Scientist: This site poses a mixed chemical problem. One target helix shows acids, E93 and E96, beside greasy I97 and the ring of H100. Nearby strands and loops add T86, V87, F81, E83 and the positive R70. A binder has to cover grease without stranding charge. What are the two proteins?

Colleague: The target is dihydrofolate reductase from the DPANN group of archaea, an enzyme that reduces dihydrofolate to tetrahydrofolate. The binder is a nanobody, numbered here straight along its chain. All structures and binding outcomes here are computed estimates, and none has been measured.

Target sequence: MELVLIAAVAENGAIGRDEIIPWRQTKKDRVKYKADMDRFVELTVPHPVIMGRKTYESIPEKYRPLPGRRNIVLTRDPNFFEEGITVVRSLEEALEIAQHTIPGGNIGFVIGGQEIYELAMPLADRIELTQIHREYEGNKFFPEIDDAWYLLRKERHQDLSFDTYARRGAT

Starting nanobody, the first parent sequence: QVQLVESGGGLVQAEGSLRLSCLVSGDVRILLLMGWYRQAPGKQREFVARIFLSGSTHYADSVRGRFTISKDNSKKTLYLQMGSLQPEDTAVYYCRLDYQGNYWGQGTQVTVSS

This is the structural model for those sequences.
């Protein structure tokens, strides 16, 4: 199974503030960055998506669980249950479920938050990053992309770019 | 089509024991993730225990140390060994399989008398 980190990040690395996505708070911003939402759906359907509980709960109730994808939610709460999702307590359990998902278990997407990206970074094969061309105030950040990674592809748009990273020596 | 059938429920006195079984039938090649859930009258359905393909297990706090989940992949059967039963364990118990879809059994009643 290929493990992919997928995220939208501001220029300063911010991915959120207090469970709010800063570039989705105004109608103008949602229109400006619609291409990010469209790409997210295009890349992730029908593959499993792995997230922390806080990220899951940040999805508007009418859109969760994310349609057409197995939603795998990582939490340490022993009593947490919600119909329509798979609850796990570790990344290893999440990967076990993801790789046996049919259809789509050939790729697993980690979709946040910060702690889950940090756990998954050592195991990830690819990073699909939407670079927002603006700084936003935030208290949640995408992990540093170090020199184990190289920029494979950059697709530039007016207000964002889609940046694909691969590991050095993997391909 | 995938079908789950629970058995082993019944009436038992407090401090007693029961063993629940869930037979999986249909086109299921592996028991990827299975679990037990329960619903008491007037309450929402709650998690009891789950077991992964690897054999890793999770338990709700209220049952840890009293209940044991297990499976037999060759028989396509999930088990719940329930010990030290209390009246608060009275509920309908449901089997769940996470495979290509999410599947539920019909439930089996467990009643613990004081």
């Amino acid at each position: 199974m290929e493990l992919v980190l997928i995220a939208a990040v501001a220029e300063n690395g911010a991915i959120g503030r207090d469970e709010i996505i800063p570039w989705r708070q105004t109608k103008k911003d949602r229109v400006k960055y619609k291409a990010d939402m469209d790409r997210f759906v295009e890349l992730t359907v029908p593959h499993p998506v792995i997230m922390g509980r806080k990220t899951y709960e940040s999805i508007p109730e009418k859109y969760r669980p994310l349609p057409g994808r197995r939603n795998i939610v990582l939490t340490r709460d022993p009593n947490f249950f919600e119909e329509g999702i798979t609850v796990v307590r570790s990344l290893e359990e999440a990967l076990e479920i993801a790789q046996h998902t049919i259809p789509g278990g050939n790729i697993g997407f980690v979709i946040g938050g910060q702690e889950i990206y940090e756990l998954a970074m050592p195991l990830a094969d690819r990073i699909e990053l939407t670079q927002i061309h603006r700084e936003y105030e935030g208290n949640k950040f995408f992990p540093e992309i170090d020199d184990a990674w190289y920029l494979l592809r950059k697709e530039r748009h007016q207000d964002l770019s889609f940046d694909t990273y691969a590991r050095r020596g993997a391909t | 089509q995938v079908q789950l059938v629970e058995s082993g429920g019944g009436l038992v006195q407090a401090e007693g024991s029961l063993r629940l079984s869930c037979l999986v039938s249909g086109d299921v090649r592996i028991l990827l993730l299975m679990g037990w859930y329960r619903q008491a009258p007037g309450k929402q359905r709650e998690f009891v225990a789950r077991i992964f393909l690897s054999g890793s297990t999770h338990y709700a706090d209220s049952v840890r140390g009293r209940f044991t989940i297990s499976k037999d992949n060759s028989k396509k059967t999930l088990y719940l060994q329930m010990g030290s039963l209390q009246p608060e364990d009275t509920a309908v118990y449901y089997c769940r399989l996470d495979y290509q879809g999410n599947y539920w059994g019909q439930g089996t009643q467990v009643t613990v008398s004081s």

Scientist: Begin in CDR1 with L32V. The binder's L32 lies against the target's I97 and H100. What does the shorter side chain do?

Colleague: That mutant is much less likely to bind, by the model, so the parent sequence stays. No reliable pose emerges, so V32's contacts can't be read. Valine is smaller, and perhaps fills the greasy patch less well.

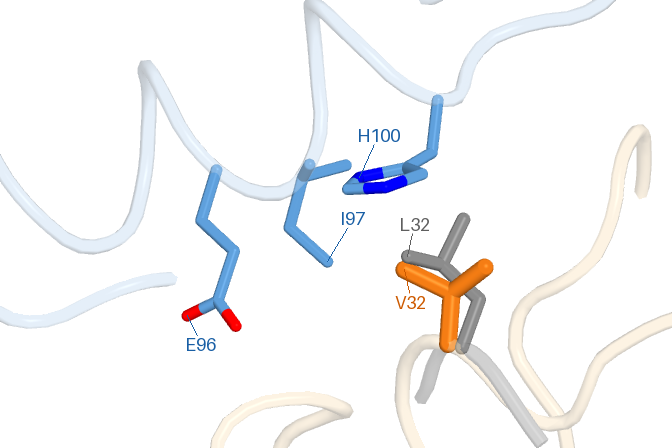
Close-up of L32V, with the old side chain gray, the new one orange and the target's E96, I97 and H100 blue. Here and below, any dashes link polar atoms that lie close in one sampled model; some don't hold up in repeat predictions, and the text doesn't count them.

Scientist: Next, a double mutant: S54R in CDR2 and R96Y in CDR3. S54 hydrogen-bonds to the target's E96 through both backbone and side chain, while the side chain of R96 bonds to the backbone of I85.

Colleague: It scores level with the parent sequence, which is kept. R54 holds its backbone bond and lies along E96, but Y96 finds no steady partner. The binder's D98 gains a salt bridge with the target's R70. Gains and losses may offset each other, though the pair can't be separated.

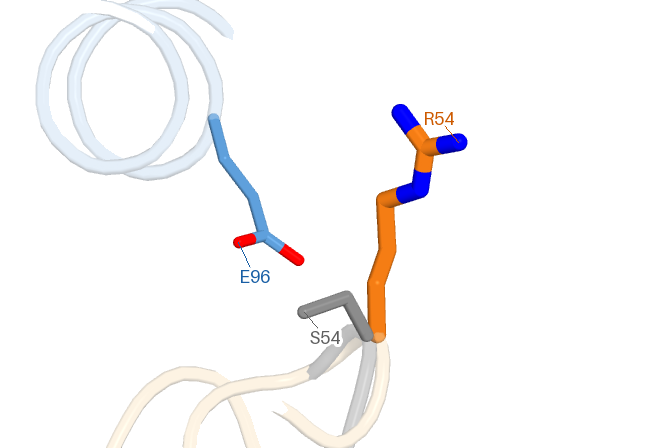
Close-up of S54R beside the target's E96.

Scientist: Back to CDR1, with L33I. L33 rests on the target's I97, and isoleucine is just as greasy.

Colleague: Even so, the calculation strongly disfavors it, and the parent sequence is unchanged. The model settles on no dependable pose. Since size and polarity barely change, the shape of the side chain is the likeliest culprit.

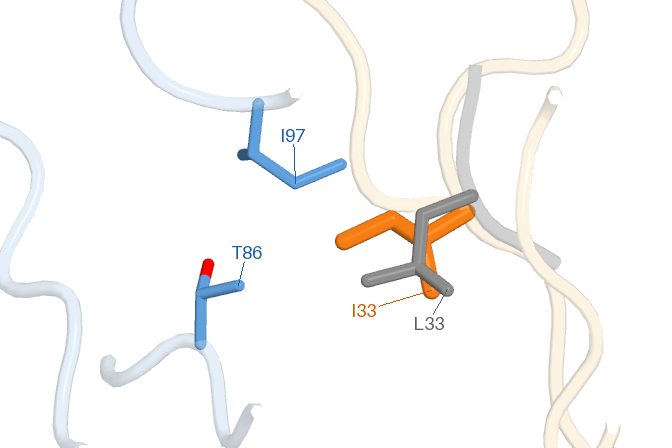
Close-up of L33I near the target's T86 and I97.

Scientist: What about H58M in CDR2? H58 touches the target's V88 and R89 and hydrogen-bonds to E93.

Colleague: Predicted binding is far weaker, and the replacement is dropped. Again the pose is too uncertain to read. Methionine puts a greasy side chain where a polar one sat among charged neighbors, which may be the cost.

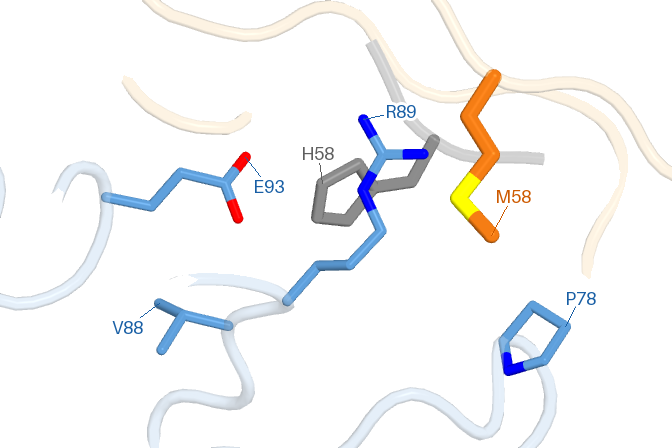
Close-up of H58M, with the target's P78, V88, R89 and E93.

Scientist: One position earlier is T57I. T57 has no steady contact with the target.

Colleague: This mutant is more likely to bind, by the model, and T57I joins the parent sequence. I57 doesn't touch the target steadily either, so the contacts leave the gain unexplained.

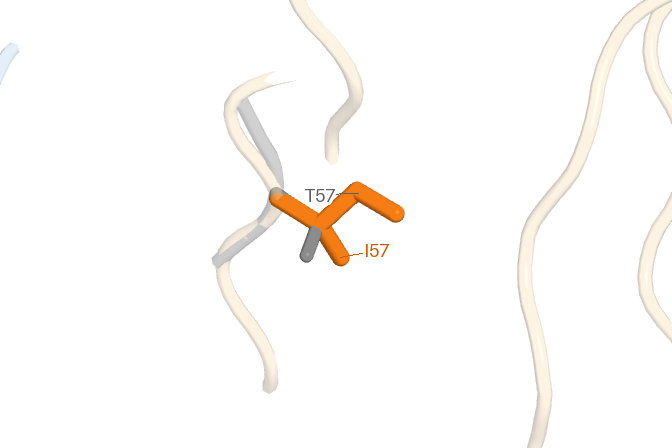
Close-up of T57I, with no target residue near enough to be drawn.

Scientist: On that new parent, take I30N with H58T. I30 sits against the target's H100. H58 now leans on R89 and still bonds to E93.

Colleague: The pair scores far below the parent sequence, so neither replacement is carried forward. N30 loses H100. T58 keeps R89 but not the bond to E93, and the binder's F52 and D61 lose their contacts with V88 and P78. Trading greasy isoleucine for polar asparagine may hurt, but the two effects are tangled.

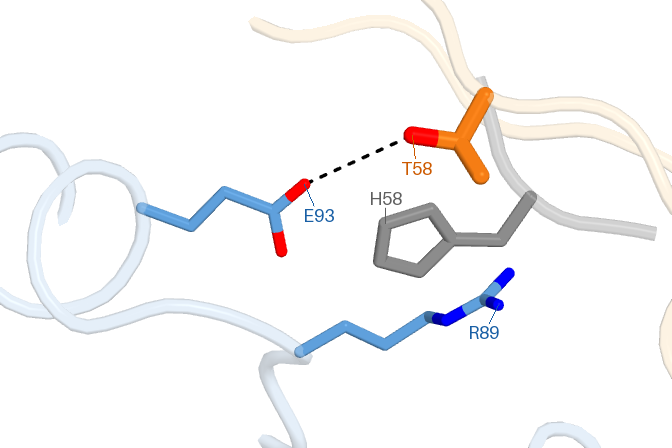
Close-up of H58T beside the target's R89 and E93.

Scientist: Now L53N, also in CDR2. L53 only grazes the target's E96 and H100.

Colleague: Predicted binding is stronger, so N53 enters the parent sequence alongside I57. N53 still makes only a light contact, now with E96 alone. A polar side chain may simply be more at ease than leucine beside an acid.

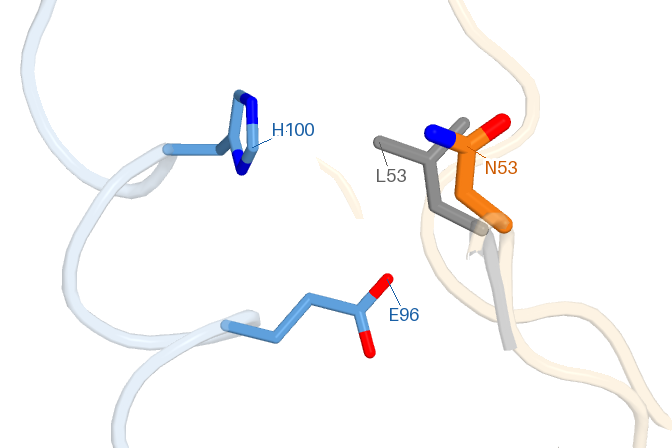
Close-up of L53N near the target's E96 and H100.

Scientist: Then F52W, a larger aromatic. F52 covers the target's V88, E93 and I97.

Colleague: The calculation disfavors it, and F52 stays. W52 actually gains: it keeps those contacts, adds E96 and hydrogen-bonds to E93. The binder's R50 also forms a salt bridge with E93. But S54 loses both its bonds to E96, so the bulkier ring may be disturbing its surroundings.

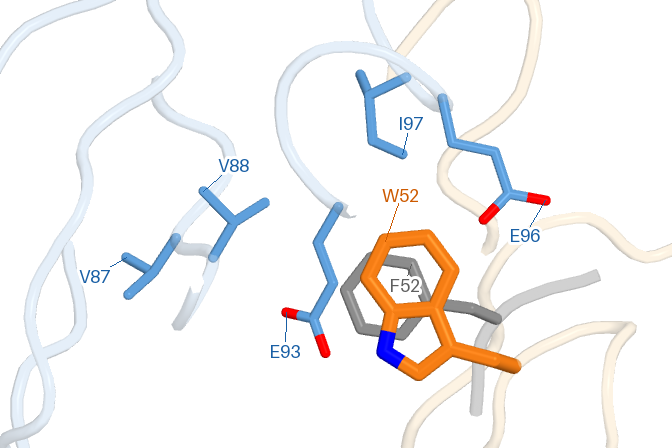
Close-up of F52W with the target's V87, V88, E93, E96 and I97.

Scientist: Another pair: R50S and H58N. R50 lies on the target's V87, and H58 touches R89 and bonds to E93.

Colleague: This mutant scores above the parent sequence, and both replacements are carried forward. On paper CDR2 gives up a lot: S50 touches nothing steadily, N58 only brushes R89, and S54 loses its bonds to E96. In CDR3, however, D98 now packs against T86, and Q100 both packs against I102 and pairs with it backbone to backbone. Those gains may outweigh the losses, but neither replacement can claim the credit alone.

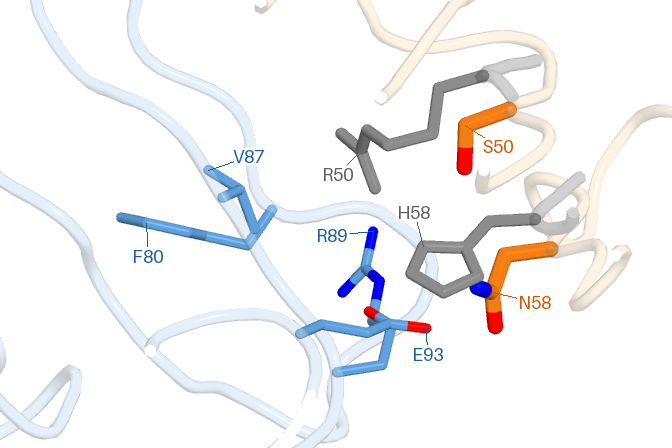
Close-up of R50S and H58N, with the target's F80, V87, R89 and E93.

Scientist: Next come L33P and Y99K. L33 rests on the target's I97. Y99 packs on H100, and its backbone bonds to R70.

Colleague: Much less likely to bind, by the model; the parent sequence holds. No trustworthy pose comes out. Lysine would bring positive charge towards R70, and proline is a rigid swap for leucine, so either could be at fault.

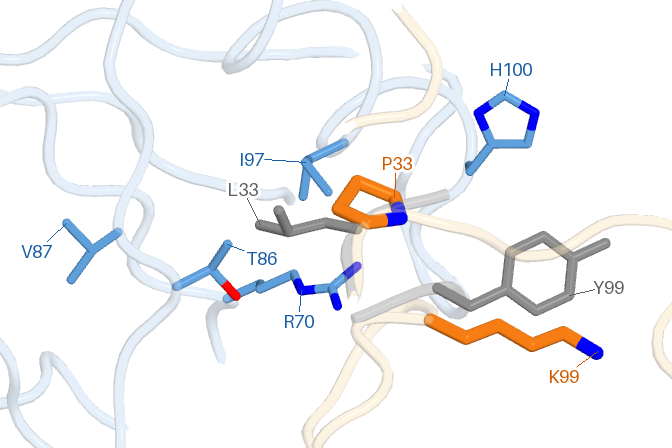
Close-up of L33P and Y99K laid onto the earlier design's pose, with the target's R70, T86, V87, I97 and H100.

Scientist: And D98V in CDR3? D98 packs on the target's T86 and hydrogen-bonds to it.

Colleague: Predicted binding drops sharply, and D98 is retained. The pose is unreliable here too. Valine's side chain can't hydrogen-bond, so the link to T86 is probably missed.

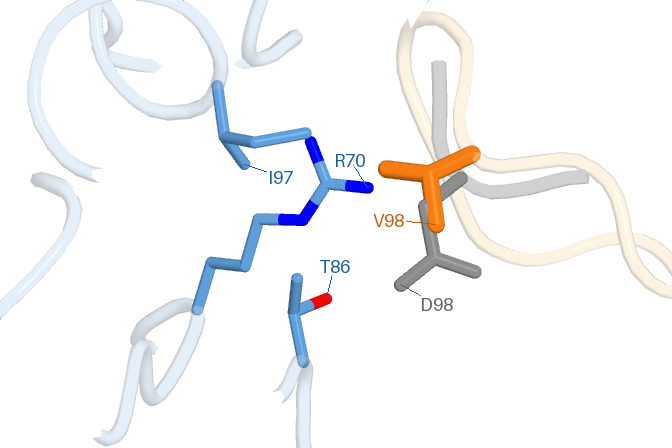
Close-up of D98V laid onto the earlier design's pose, with the target's R70, T86 and I97.

Scientist: Q100N trims a side chain while keeping its amide. Q100 packs on the target's I102 and pairs with it through the backbone.

Colleague: There is essentially no change in the score, and the parent sequence keeps Q100. N100 makes the same two contacts, which fits such a similar side chain.

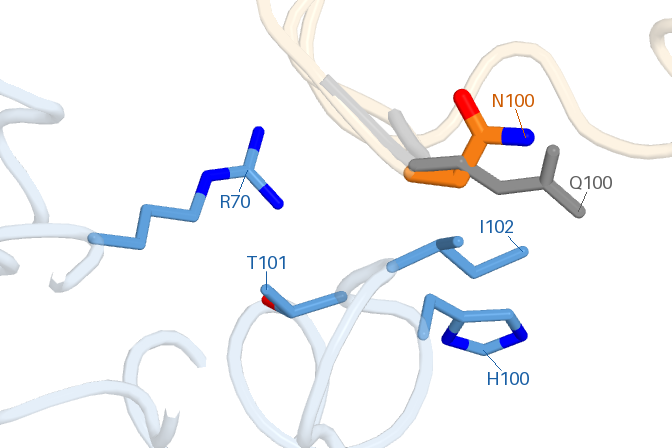
Close-up of Q100N with the target's R70, H100, T101 and I102.

Scientist: Consider F52L together with G101R. F52 now covers the target's E93, E96 and I97, and G101 bonds to R70 through its backbone.

Colleague: The calculation strongly disfavors this mutant, and both replacements are left out. L52 loses I97, while R101 hardly meets R70 and no longer bonds to it. Losing the aromatic ring or setting arginine near arginine could each contribute.

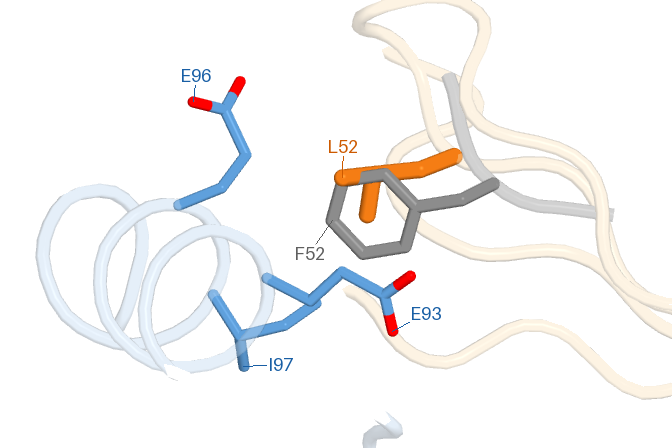
Close-up of F52L with the target's E93, E96 and I97.

Scientist: I30G and Y99F come next. I30 packs on the target's H100; Y99 also packs there and bonds to R70 through its backbone.

Colleague: Together they score far below the parent sequence, which remains as it was. F99 keeps both of its contacts, but G30 has no side chain to reach H100, and Q100 loses its contacts with I102. That casts more suspicion on I30G, without clearing Y99F.

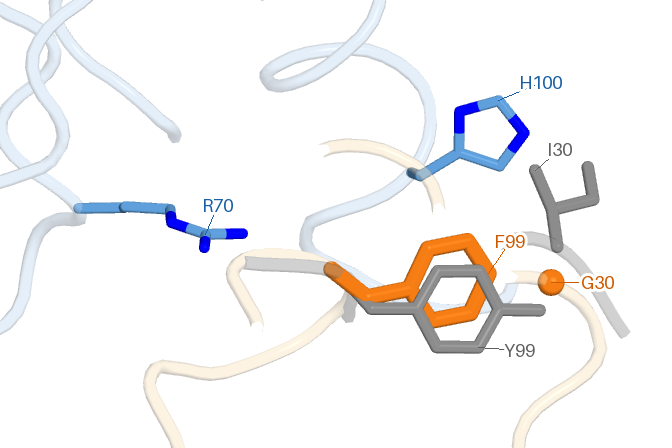
Close-up of I30G and Y99F near the target's R70 and H100.

Scientist: N53D returns to a position already changed. N53 lightly touches the target's E96.

Colleague: Binding is predicted to be far weaker, so N53 stays. D53 places a negative charge close to negative E96, and repulsion is the likely reason. Farther off, the binder's R45 loses its salt bridge with E83, and G101 and N102 lose bonds to R70 and T86.

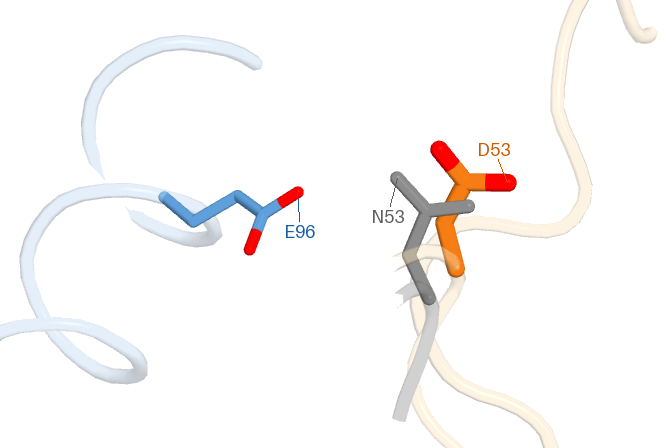
Close-up of N53D beside the target's E96.

Scientist: Finally R96Y, this time by itself. In the current parent, the side chain of R96 bonds to the backbone of the target's E83 and I85.

Colleague: Alone, it is far less likely to bind, by the model, and R96 is kept. Y96 has no steady contact. D98 again gains a salt bridge with R70, but N102 loses its bonds to R70 and T86. Tyrosine probably can't replace arginine's bonds here. Why the earlier pairing with S54R came out level is unclear, since the parent sequence has also changed.

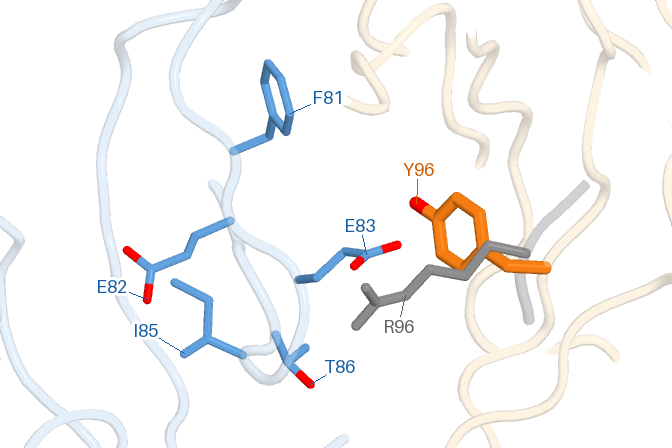
Close-up of R96Y with the target's F81, E82, E83, I85 and T86.

Scientist: So which sequence stands at the end?

Colleague: The one carrying R50S, L53N, T57I and H58N. The model rates it far more likely to bind than the starting nanobody.

Final nanobody: QVQLVESGGGLVQAEGSLRLSCLVSGDVRILLLMGWYRQAPGKQREFVASIFNSGSINYADSVRGRFTISKDNSKKTLYLQMGSLQPEDTAVYYCRLDYQGNYWGQGTQVTVSS

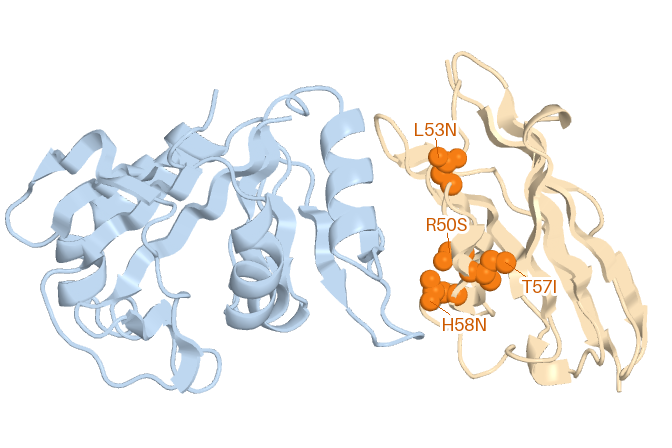
The whole final complex, with the target pale blue, the binder pale orange and the side chains that differ from the start as orange spheres.

Scientist: What does this target want from a binder?

Colleague: The predictions favor a greasy CDR1 against I97 and H100: leucine at 32 and 33, where even valine or isoleucine fares badly, and probably isoleucine at 30, though it was only changed in pairs. At 52 they favor phenylalanine; tryptophan is worse, and leucine looks poor but came with G101R.

Scientist: And the polar positions?

Colleague: Beside E96, position 53 favors neutral, polar asparagine over leucine, and especially over aspartate. Serine at 50 and asparagine at 58 are favored as a pair, while methionine at 58 is not. In CDR3, keep D98 for T86 and R96 for the backbone of E83 and I85. Position 100 accepts glutamine or asparagine. Y99 and G101 are best left alone, though their replacements were never tested singly.

Scientist: What should be avoided?

Colleague: Negative charge next to E96, greasy side chains in place of D98 or H58, and, more tentatively, added positive charge near R70. Contacts alone are also an incomplete guide: T57I helps without touching the target, and F52W gains contacts yet scores lower.